Binder variants against an HTH arsR-type domain-containing protein

The target was an HTH arsR-type domain-containing protein: MDAQQRNQLAALFHALADPTRLQILEHLKIGEHKVKDLTEHLGLAQSTVSAHLACLRDSELVSVRTQGRASMYSLNDSPQLEQVLSKAGELSRPGITAHHWNEQHPHAEAEK

The starting minibinder was: FILFVLIKLKLDGEEYEVDALKKSENKYEFMFDLDDDSSDAQYDYFEAVLDYFKDNGFKVKEEGYILAVEMDEKIFEKVLKEMKKIEKEVNAAQ

Here is the predicted structure of the unmutated complex.
Amino acid sequence: MDAQQRNQLAALFHALADPTRLQILEHLKIGEHKVKDLTEHLGLAQSTVSAHLACLRDSELVSVRTQGRASMYSLNDSPQLEQVLSKAGELSRPGITAHHWNEQHPHAEAEK
Amino acid sequence: FILFVLIKLKLDGEEYEVDALKKSENKYEFMFDLDDDSSDAQYDYFEAVLDYFKDNGFKVKEEGYILAVEMDEKIFEKVLKEMKKIEKEVNAAQ
């Protein structure tokens, strides 16, 4: 594995290193979702879900398309992602704790 | 880290939000959450913002109702002001 491959793999794991993003991916395994479907399922604000979806889009784990008049989000490469998460689950241990997820979503002053 | 701006609007009496995301020093995304239940004012606003970017020489790409636009931070502040003007224009046309 060369340096570029290591960087790409690290970016993938960074995108996965958030419990909320993992929940979003679990919902998208079932099928395409609107943002409103995800906010209702997760009990989160639209801006929070949108930020997570943007991160997942940047990592090419999800795509967005228009269906009729709606934006629909779906998984890319669902079988491959499911196998990665399954194997990661086998590696996880009860003592593992999250230590830095979700601190990166400040809201700017445009809300004034 | 990614800076996130929430643009709160009132379109034809309904609350609406556009999520703006700074992707890099010169790249921003504007995410419009539109669906079958969205009002005509909300769709008109999206189209008016898209037209504003095209008419003012911005490099814009569309992915669903996401507008990916090249601009720097000073221009972004001006764009936010223009998006508030567009809100007023769309409401006046209702």
């Amino acid at each position: 594995m060369d340096a570029q491959q290591r960087n790409q793999l690290a970016a993938l794991f960074h995108a996965l290193a958030d419990p909320t993003r993992l929940q979003i991916l679990e919902h998208l395994k079932i099928g395409e979702h609107k943002v409103k479907d995800l906010t209702e399922h997760l009990g989160l604000a639209q801006s929070t879900v949108s930020a997570h979806l943007a991160c997942l889009r940047d990592s090419e784990l999800v795509s967005v398309r228009t269906q009729g008049r709606a934006s629909m989000y779906s998984l890319n490469d669902s079988p491959q992602l499911e196998q990665v998460l399954s194997k990661a689950g086998e590696l996880s241990r009860p003592g593992i704790t999250a230590h830095h997820w979700n601190e990166q979503h400040p809201h700017a002053e445009a809300e004034k | 880290f990614i800076l996130f701006v929430l643009i709160k609007l009132k379109l034809d009496g309904e609350e609406y939000e556009v999520d703006a995301l700074k992707k890099s020093e010169n790249k921003y995304e504007f995410m419009f959450d539109l669906d079958d239940d969205s009002s005509d004012a909300q769709y008109d606003y999206f189209e008016a913002v898209l037209d504003y970017f095209k008419d003012n020489g911005f490099k814009v790409k569309e992915e669903g109702y996401i507008l990916a636009v090249e601009m720097d931070e000073k221009i972004f502040e001006k764009v936010l002001k223009e998006m508030k003007k567009i809100e007023k224009e769309v409401n006046a046309a209702q």

All structures and binding effects described here are computed predictions, not measurements.

Trial 1. Set against the starting design, I2Y with D36T was predicted to be about equivalent. Binder Ile2 had no steady contact, whereas Tyr2 rested on target Ala54 and hydrogen-bonded to Asp58. Binder Thr36, like the aspartate before it, only grazed the target. Nearby loop contacts formed, but binder Glu17 lost its backbone hydrogen bond to target Gln46, so gains and losses may have cancelled. The start remained the current lead.

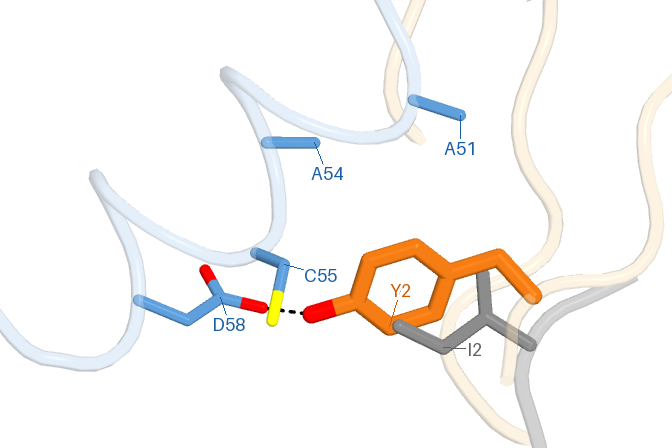
I2Y, with the old side chain gray, the new one orange, and target Ala51, Ala54, Cys55 and Asp58 blue. Only one of the repeated predictions is pictured each time, with dashes for its possible hydrogen bonds; the discussion ignores those that don't recur across predictions.

Trial 2. Carrying D35H and E63D, the binder was predicted to hold the target more loosely. In the current lead, loop residue Asp35 lay against target Lys34 and Ala70, while Glu63, on the binder's fourth strand, formed a salt bridge with target Arg57 and touched Val64. The variant could not be placed reliably, and neither mutation could be blamed separately.

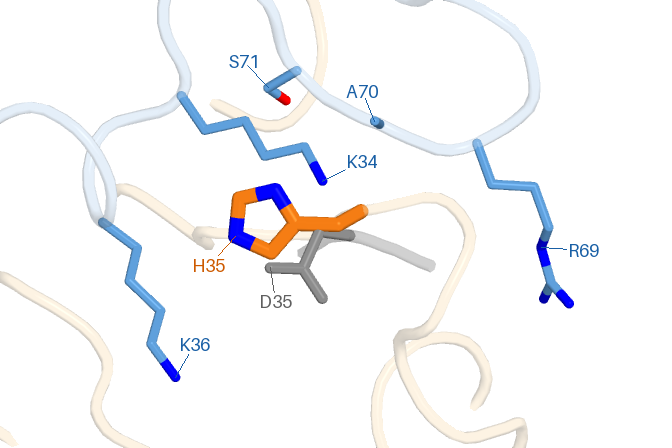
D35H beside target Lys34, Lys36, Arg69, Ala70 and Ser71.

Trial 3. After F1V and D36I, the computed affinity was lower. Binder Phe1 had only brushed target Gln104, and binder Asp36 had been just as marginal at target Arg69 and Ala70. The variant had no dependable pose, and such faint contacts did not explain the decline.

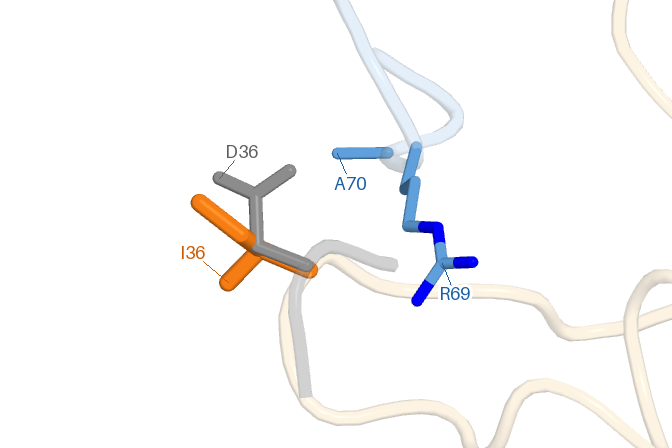
D36I near target Arg69 and Ala70.

Trial 4. Binding after D35L alone was predicted to be reduced. Again the model settled on no convincing arrangement. Binder Asp35 had sat against target Lys34, so I suspect that leucine put a hydrophobic group where a negative charge suited the basic surroundings.

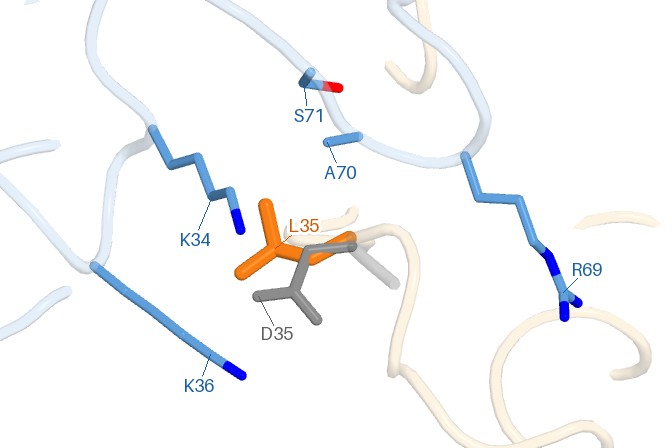
D35L laid onto the earlier design's pose, with target Lys34, Lys36, Arg69, Ala70 and Ser71.

Trial 5. For D35A with D36H, the predicted consequence for complex formation was a loss. The pair removed adjacent carboxylates from the binder loop facing target Lys34, Arg69 and Ala70. That fitted the charge argument, although the pose was uncertain and the two effects were inseparable. The start was still the current lead.

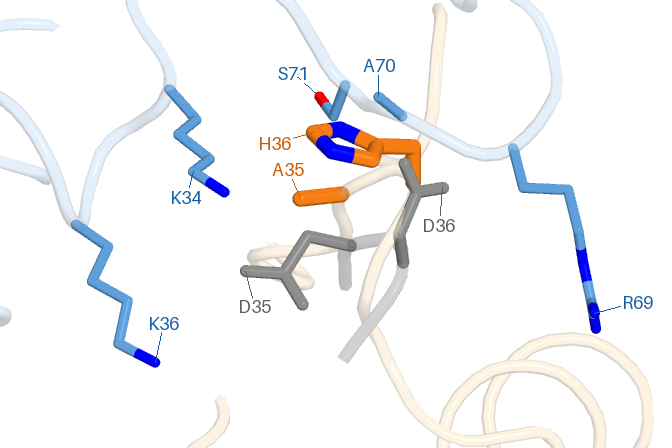
D35A and D36H with target Lys34, Lys36, Arg69, Ala70 and Ser71.

Trial 6. With G64A, predicted binding came out far stronger than for the current lead. In its binder loop, Gly64 had scarcely reached target Thr66. Ala64 settled against target strand residues Val64 and Arg65 and made a backbone hydrogen bond to Ser71. The methyl group probably supplied packing while restraining a flexible loop, enough to outweigh the lost salt bridge between binder Glu63 and target Arg57. G64A was carried forward.

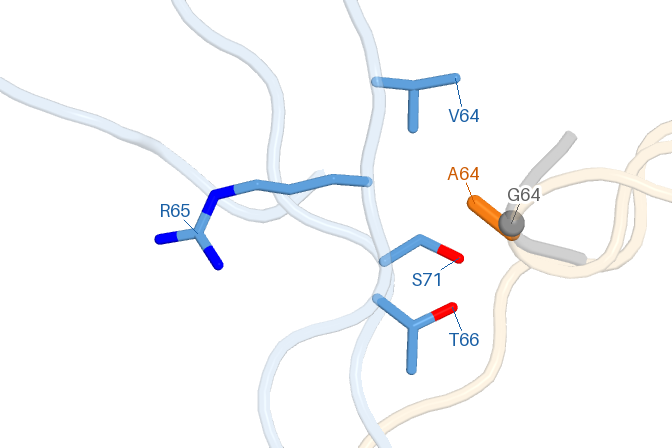
G64A with target Val64, Arg65, Thr66 and Ser71.

Trial 7. Compared with that new lead, D33N was predicted to be far better. Binder loop residue Asp33 had touched only target Val35. Asn33 kept that contact, reached target Gln46 and hydrogen-bonded to Ser50. An amide can donate hydrogen bonds and costs less to bury than a carboxylate, which may have suited this uncharged patch. Binder Asp37 also gained a salt bridge to target Lys34, and binder Tyr65 met target Ala70. D33N joined G64A in the current lead.

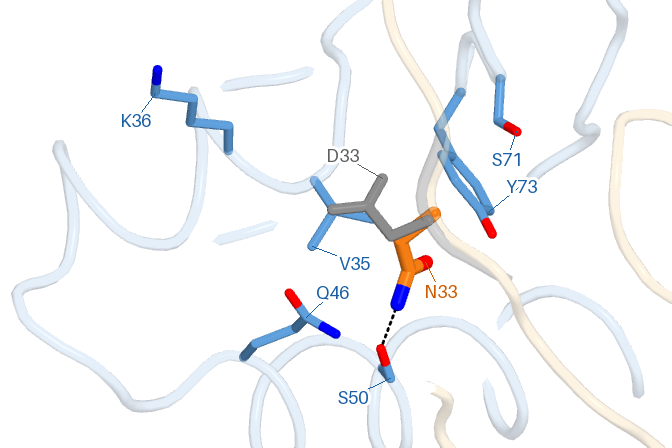
D33N among target Val35, Lys36, Gln46, Ser50, Ser71 and Tyr73.

Trial 8. Given F4W and L34F, the binder was expected to bind far more loosely. Its Trp4 retained the contacts of Phe4 with target Ser47 and Ala51, but left Ser50 and reached His107 and Ala108. Binder Phe34 preserved the leucine's main-chain hydrogen bond to target Ser71, while binder Asp19, Asp35 and Asp37 all lost contacts. Extra bulk in either loop could have disturbed the fit, and the pair was dropped.

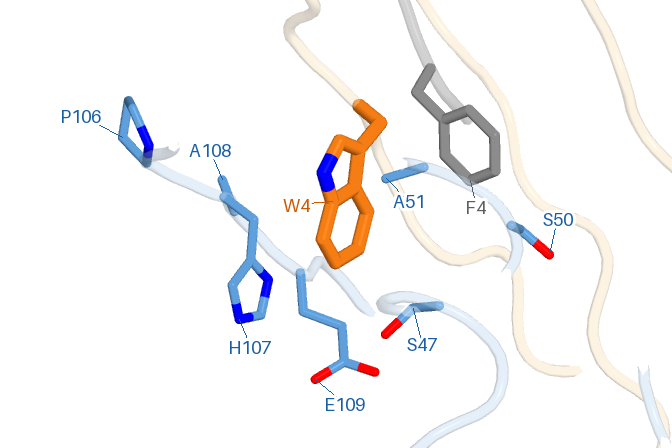
F4W with target Ser47, Ser50, Ala51, Pro106, His107, Ala108 and Glu109.

Trial 9. After I2V, the modelled affinity was essentially the same. Binder Ile2 had no persistent partner, and Val2 merely skimmed target Ala108. Binder Phe4 and Leu6 gained main-chain hydrogen bonds to target Ala110, but these contacts near the target's C-terminus apparently added little. The current lead kept Ile2.

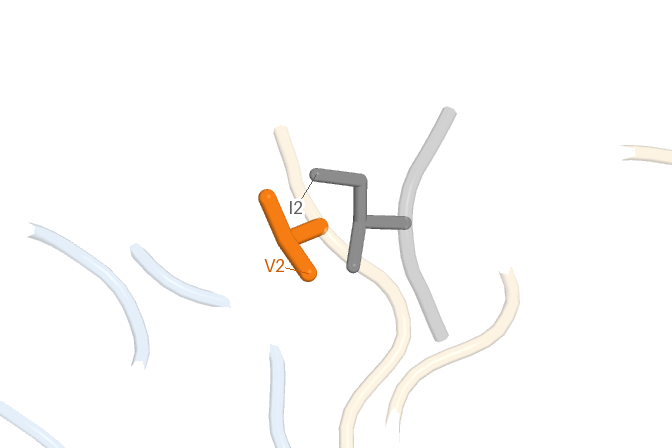
I2V with the old binder laid onto the new pose and no target residue close enough to draw.

Trial 10. Binding after L11Q was predicted to be about unchanged. Neither side chain at this position on the binder's first strand engaged the target steadily. Among other shifts, the salt bridge from binder Asp37 to target Lys34 disappeared without evident cost, which suggested it was dispensable. L11Q was not retained.

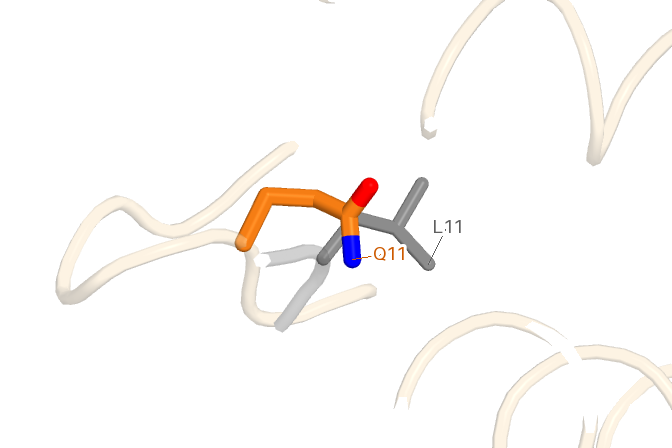
L11Q, with no target residue near enough to be shown.

Trial 11. For E17H, the computed effect on complex formation was a loss. On the binder's second strand, His17 kept the backbone hydrogen bond that Glu17 had made to target Gln46, so the direct contacts offered no explanation. Farther away, binder Glu29 approached the like-charged target Asp58 and the binder's Asp37 salt bridge opened, but both had happened harmlessly with L11Q. Glu17 stayed.

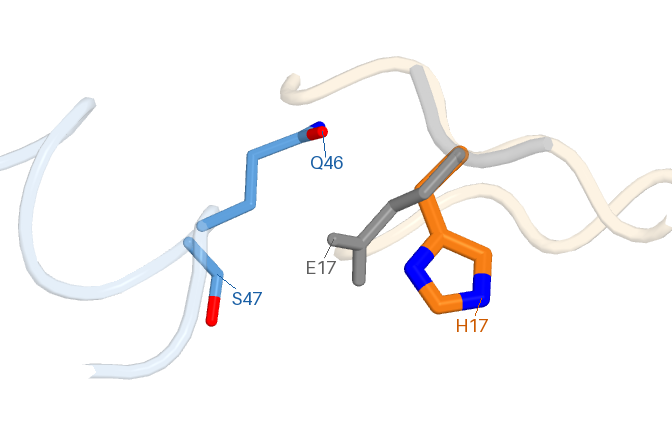
E17H beside target Gln46 and Ser47.

Trial 12. With D35Q, modelled binding came out weaker than for the current lead. Binder Asp35 had contacted target Lys34 and Ala70, whereas Gln35 lay against target Lys34 and Lys36 and formed a main-chain hydrogen bond with Arg69. Binder Tyr43 lost its own bond to that arginine's backbone. Since even a polar replacement fell short, the aspartate's charge probably mattered beside these lysines, and it was kept.

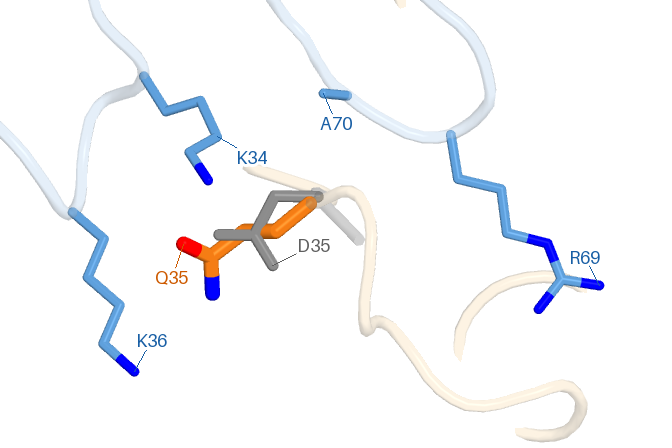
D35Q with target Lys34, Lys36, Arg69 and Ala70.

Trial 13. Relative to the current lead, D19N was predicted to be far worse. From the binder's second strand, Asp19 had hydrogen-bonded to Gln46 and Ser50 on a target helix. Asn19 still lay against target Ser47 and Ser50 but lost those bonds. The site seemed to need a carboxylate as acceptor, so the same exchange that helped at binder position 33 was costly here and was discarded.

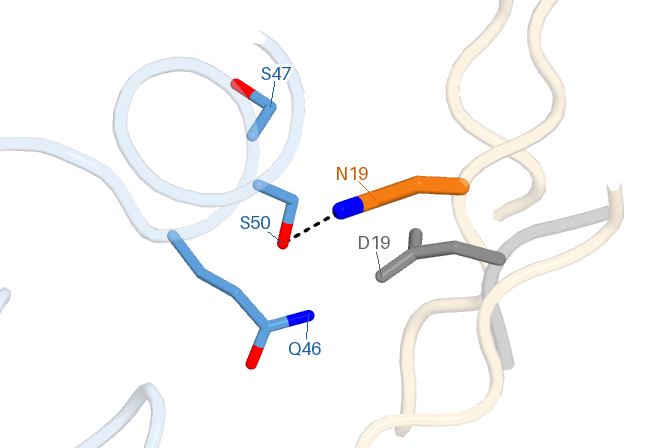
D19N facing target Gln46, Ser47 and Ser50.

Trial 14. Bearing Y65W, the binder was predicted to grip the target much less tightly. Its loop residue Tyr65 had leaned on target Arg69 and Ala70. Trp65 instead touched target Ser71 and hydrogen-bonded to the backbone of Arg69. The larger indole presumably fitted this turn less well, and the new bond did not appear to repay the lost packing. Tyr65 remained.

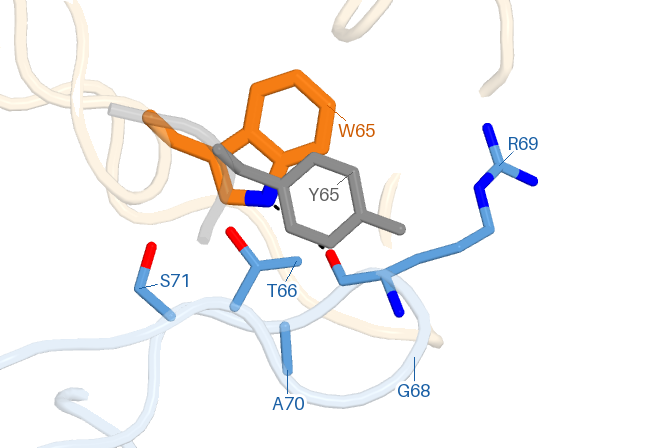
Y65W with target Thr66, Gly68, Arg69, Ala70 and Ser71.

Trial 15. After D36E, the expected affinity was about the same. Binder Asp36 had grazed target Arg69 and Ala70, and the longer Glu36 added only glancing approaches to target Lys34 and Gln67. With the charge preserved, length seemed unimportant at this peripheral position. The current lead stood.

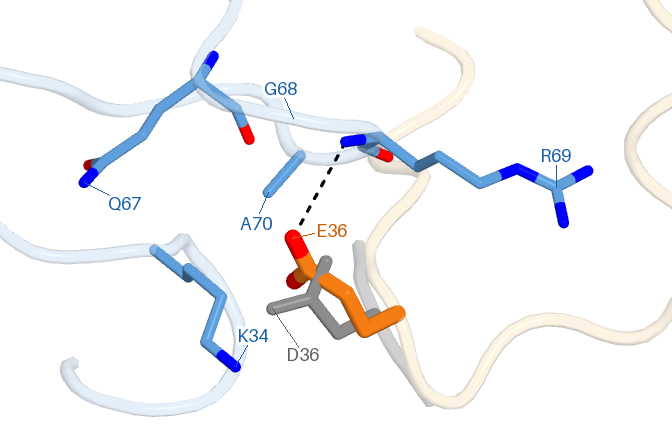
D36E near target Lys34, Gln67, Gly68, Arg69 and Ala70.

Trial 16. Binding after I2V with F4P was predicted to be improved. Binder Pro4 kept the phenylalanine's contacts with target Ser47 and Ala51 but gave up Ser50, while binder Val2, replacing a disengaged isoleucine, just brushed Ala51. Binder Phe1 now rested on target Ala51 and His52, and binder Leu21 also reached Ala51. The compact, rigid proline may have let these neighbours close onto the helix. I2V alone had been neutral, which pointed to F4P, although the two might have cooperated. Both were kept.

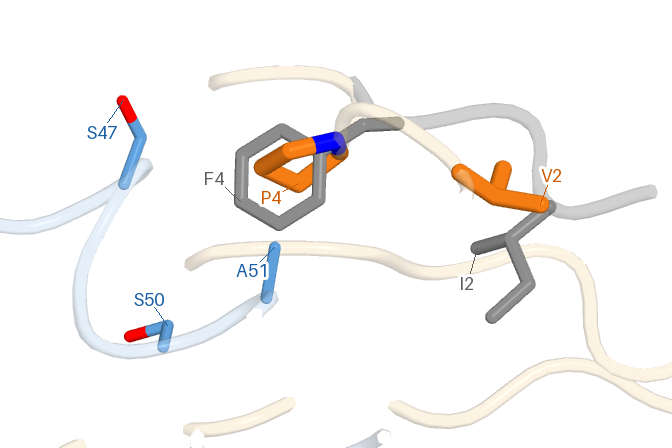
F4P and I2V with target Ser47, Ser50 and Ala51.

The best design overall combined I2V, F4P, D33N and G64A. Its interface was modelled with confidence, and it was predicted to bind far better than the start.

Its sequence was: FVLPVLIKLKLDGEEYEVDALKKSENKYEFMFNLDDDSSDAQYDYFEAVLDYFKDNGFKVKEEAYILAVEMDEKIFEKVLKEMKKIEKEVNAAQ

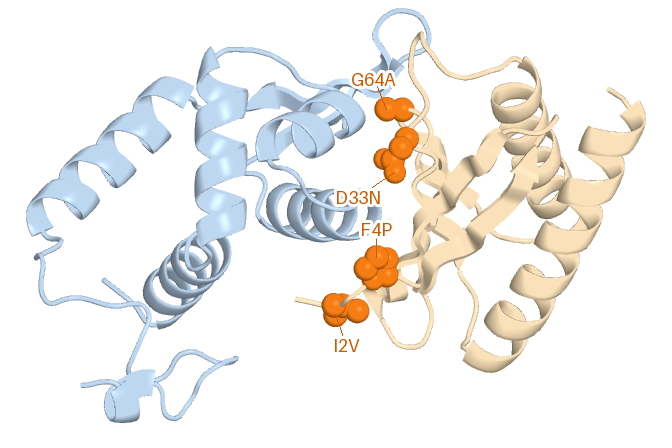
The whole final complex, with the target pale blue, the binder pale orange and the side chains that differ from the start as orange spheres.

Against this target, the predictions favored precise polar chemistry at its Gln46 and Ser50, met by a carboxylate at binder position 19 and a neutral amide at 33, with glutamate preferred to histidine at 17. Around target Ala51 they favored a compact proline at binder position 4, accompanied by hydrophobic Phe1 and Leu21. Along the target stretch from Val64 to Ser71, they preferred alanine to glycine at binder position 64 and tyrosine to tryptophan at 65, while the backbone of binder Leu34 paired with target Ser71. Beside target Lys34, binder Asp35 outperformed every variant that replaced it. Salt bridges from binder Lys23 to target Asp58 and from binder Glu29 to target Arg57 were also present, but were never tested directly.

The changes to avoid, on these predictions, were neutralizing binder Asp19 or Asp35, enlarging Tyr65, and adding bulk at positions 4 and 34 together. Substitutions at binder positions 2 and 11, or a conservative one at 36, offered little by themselves.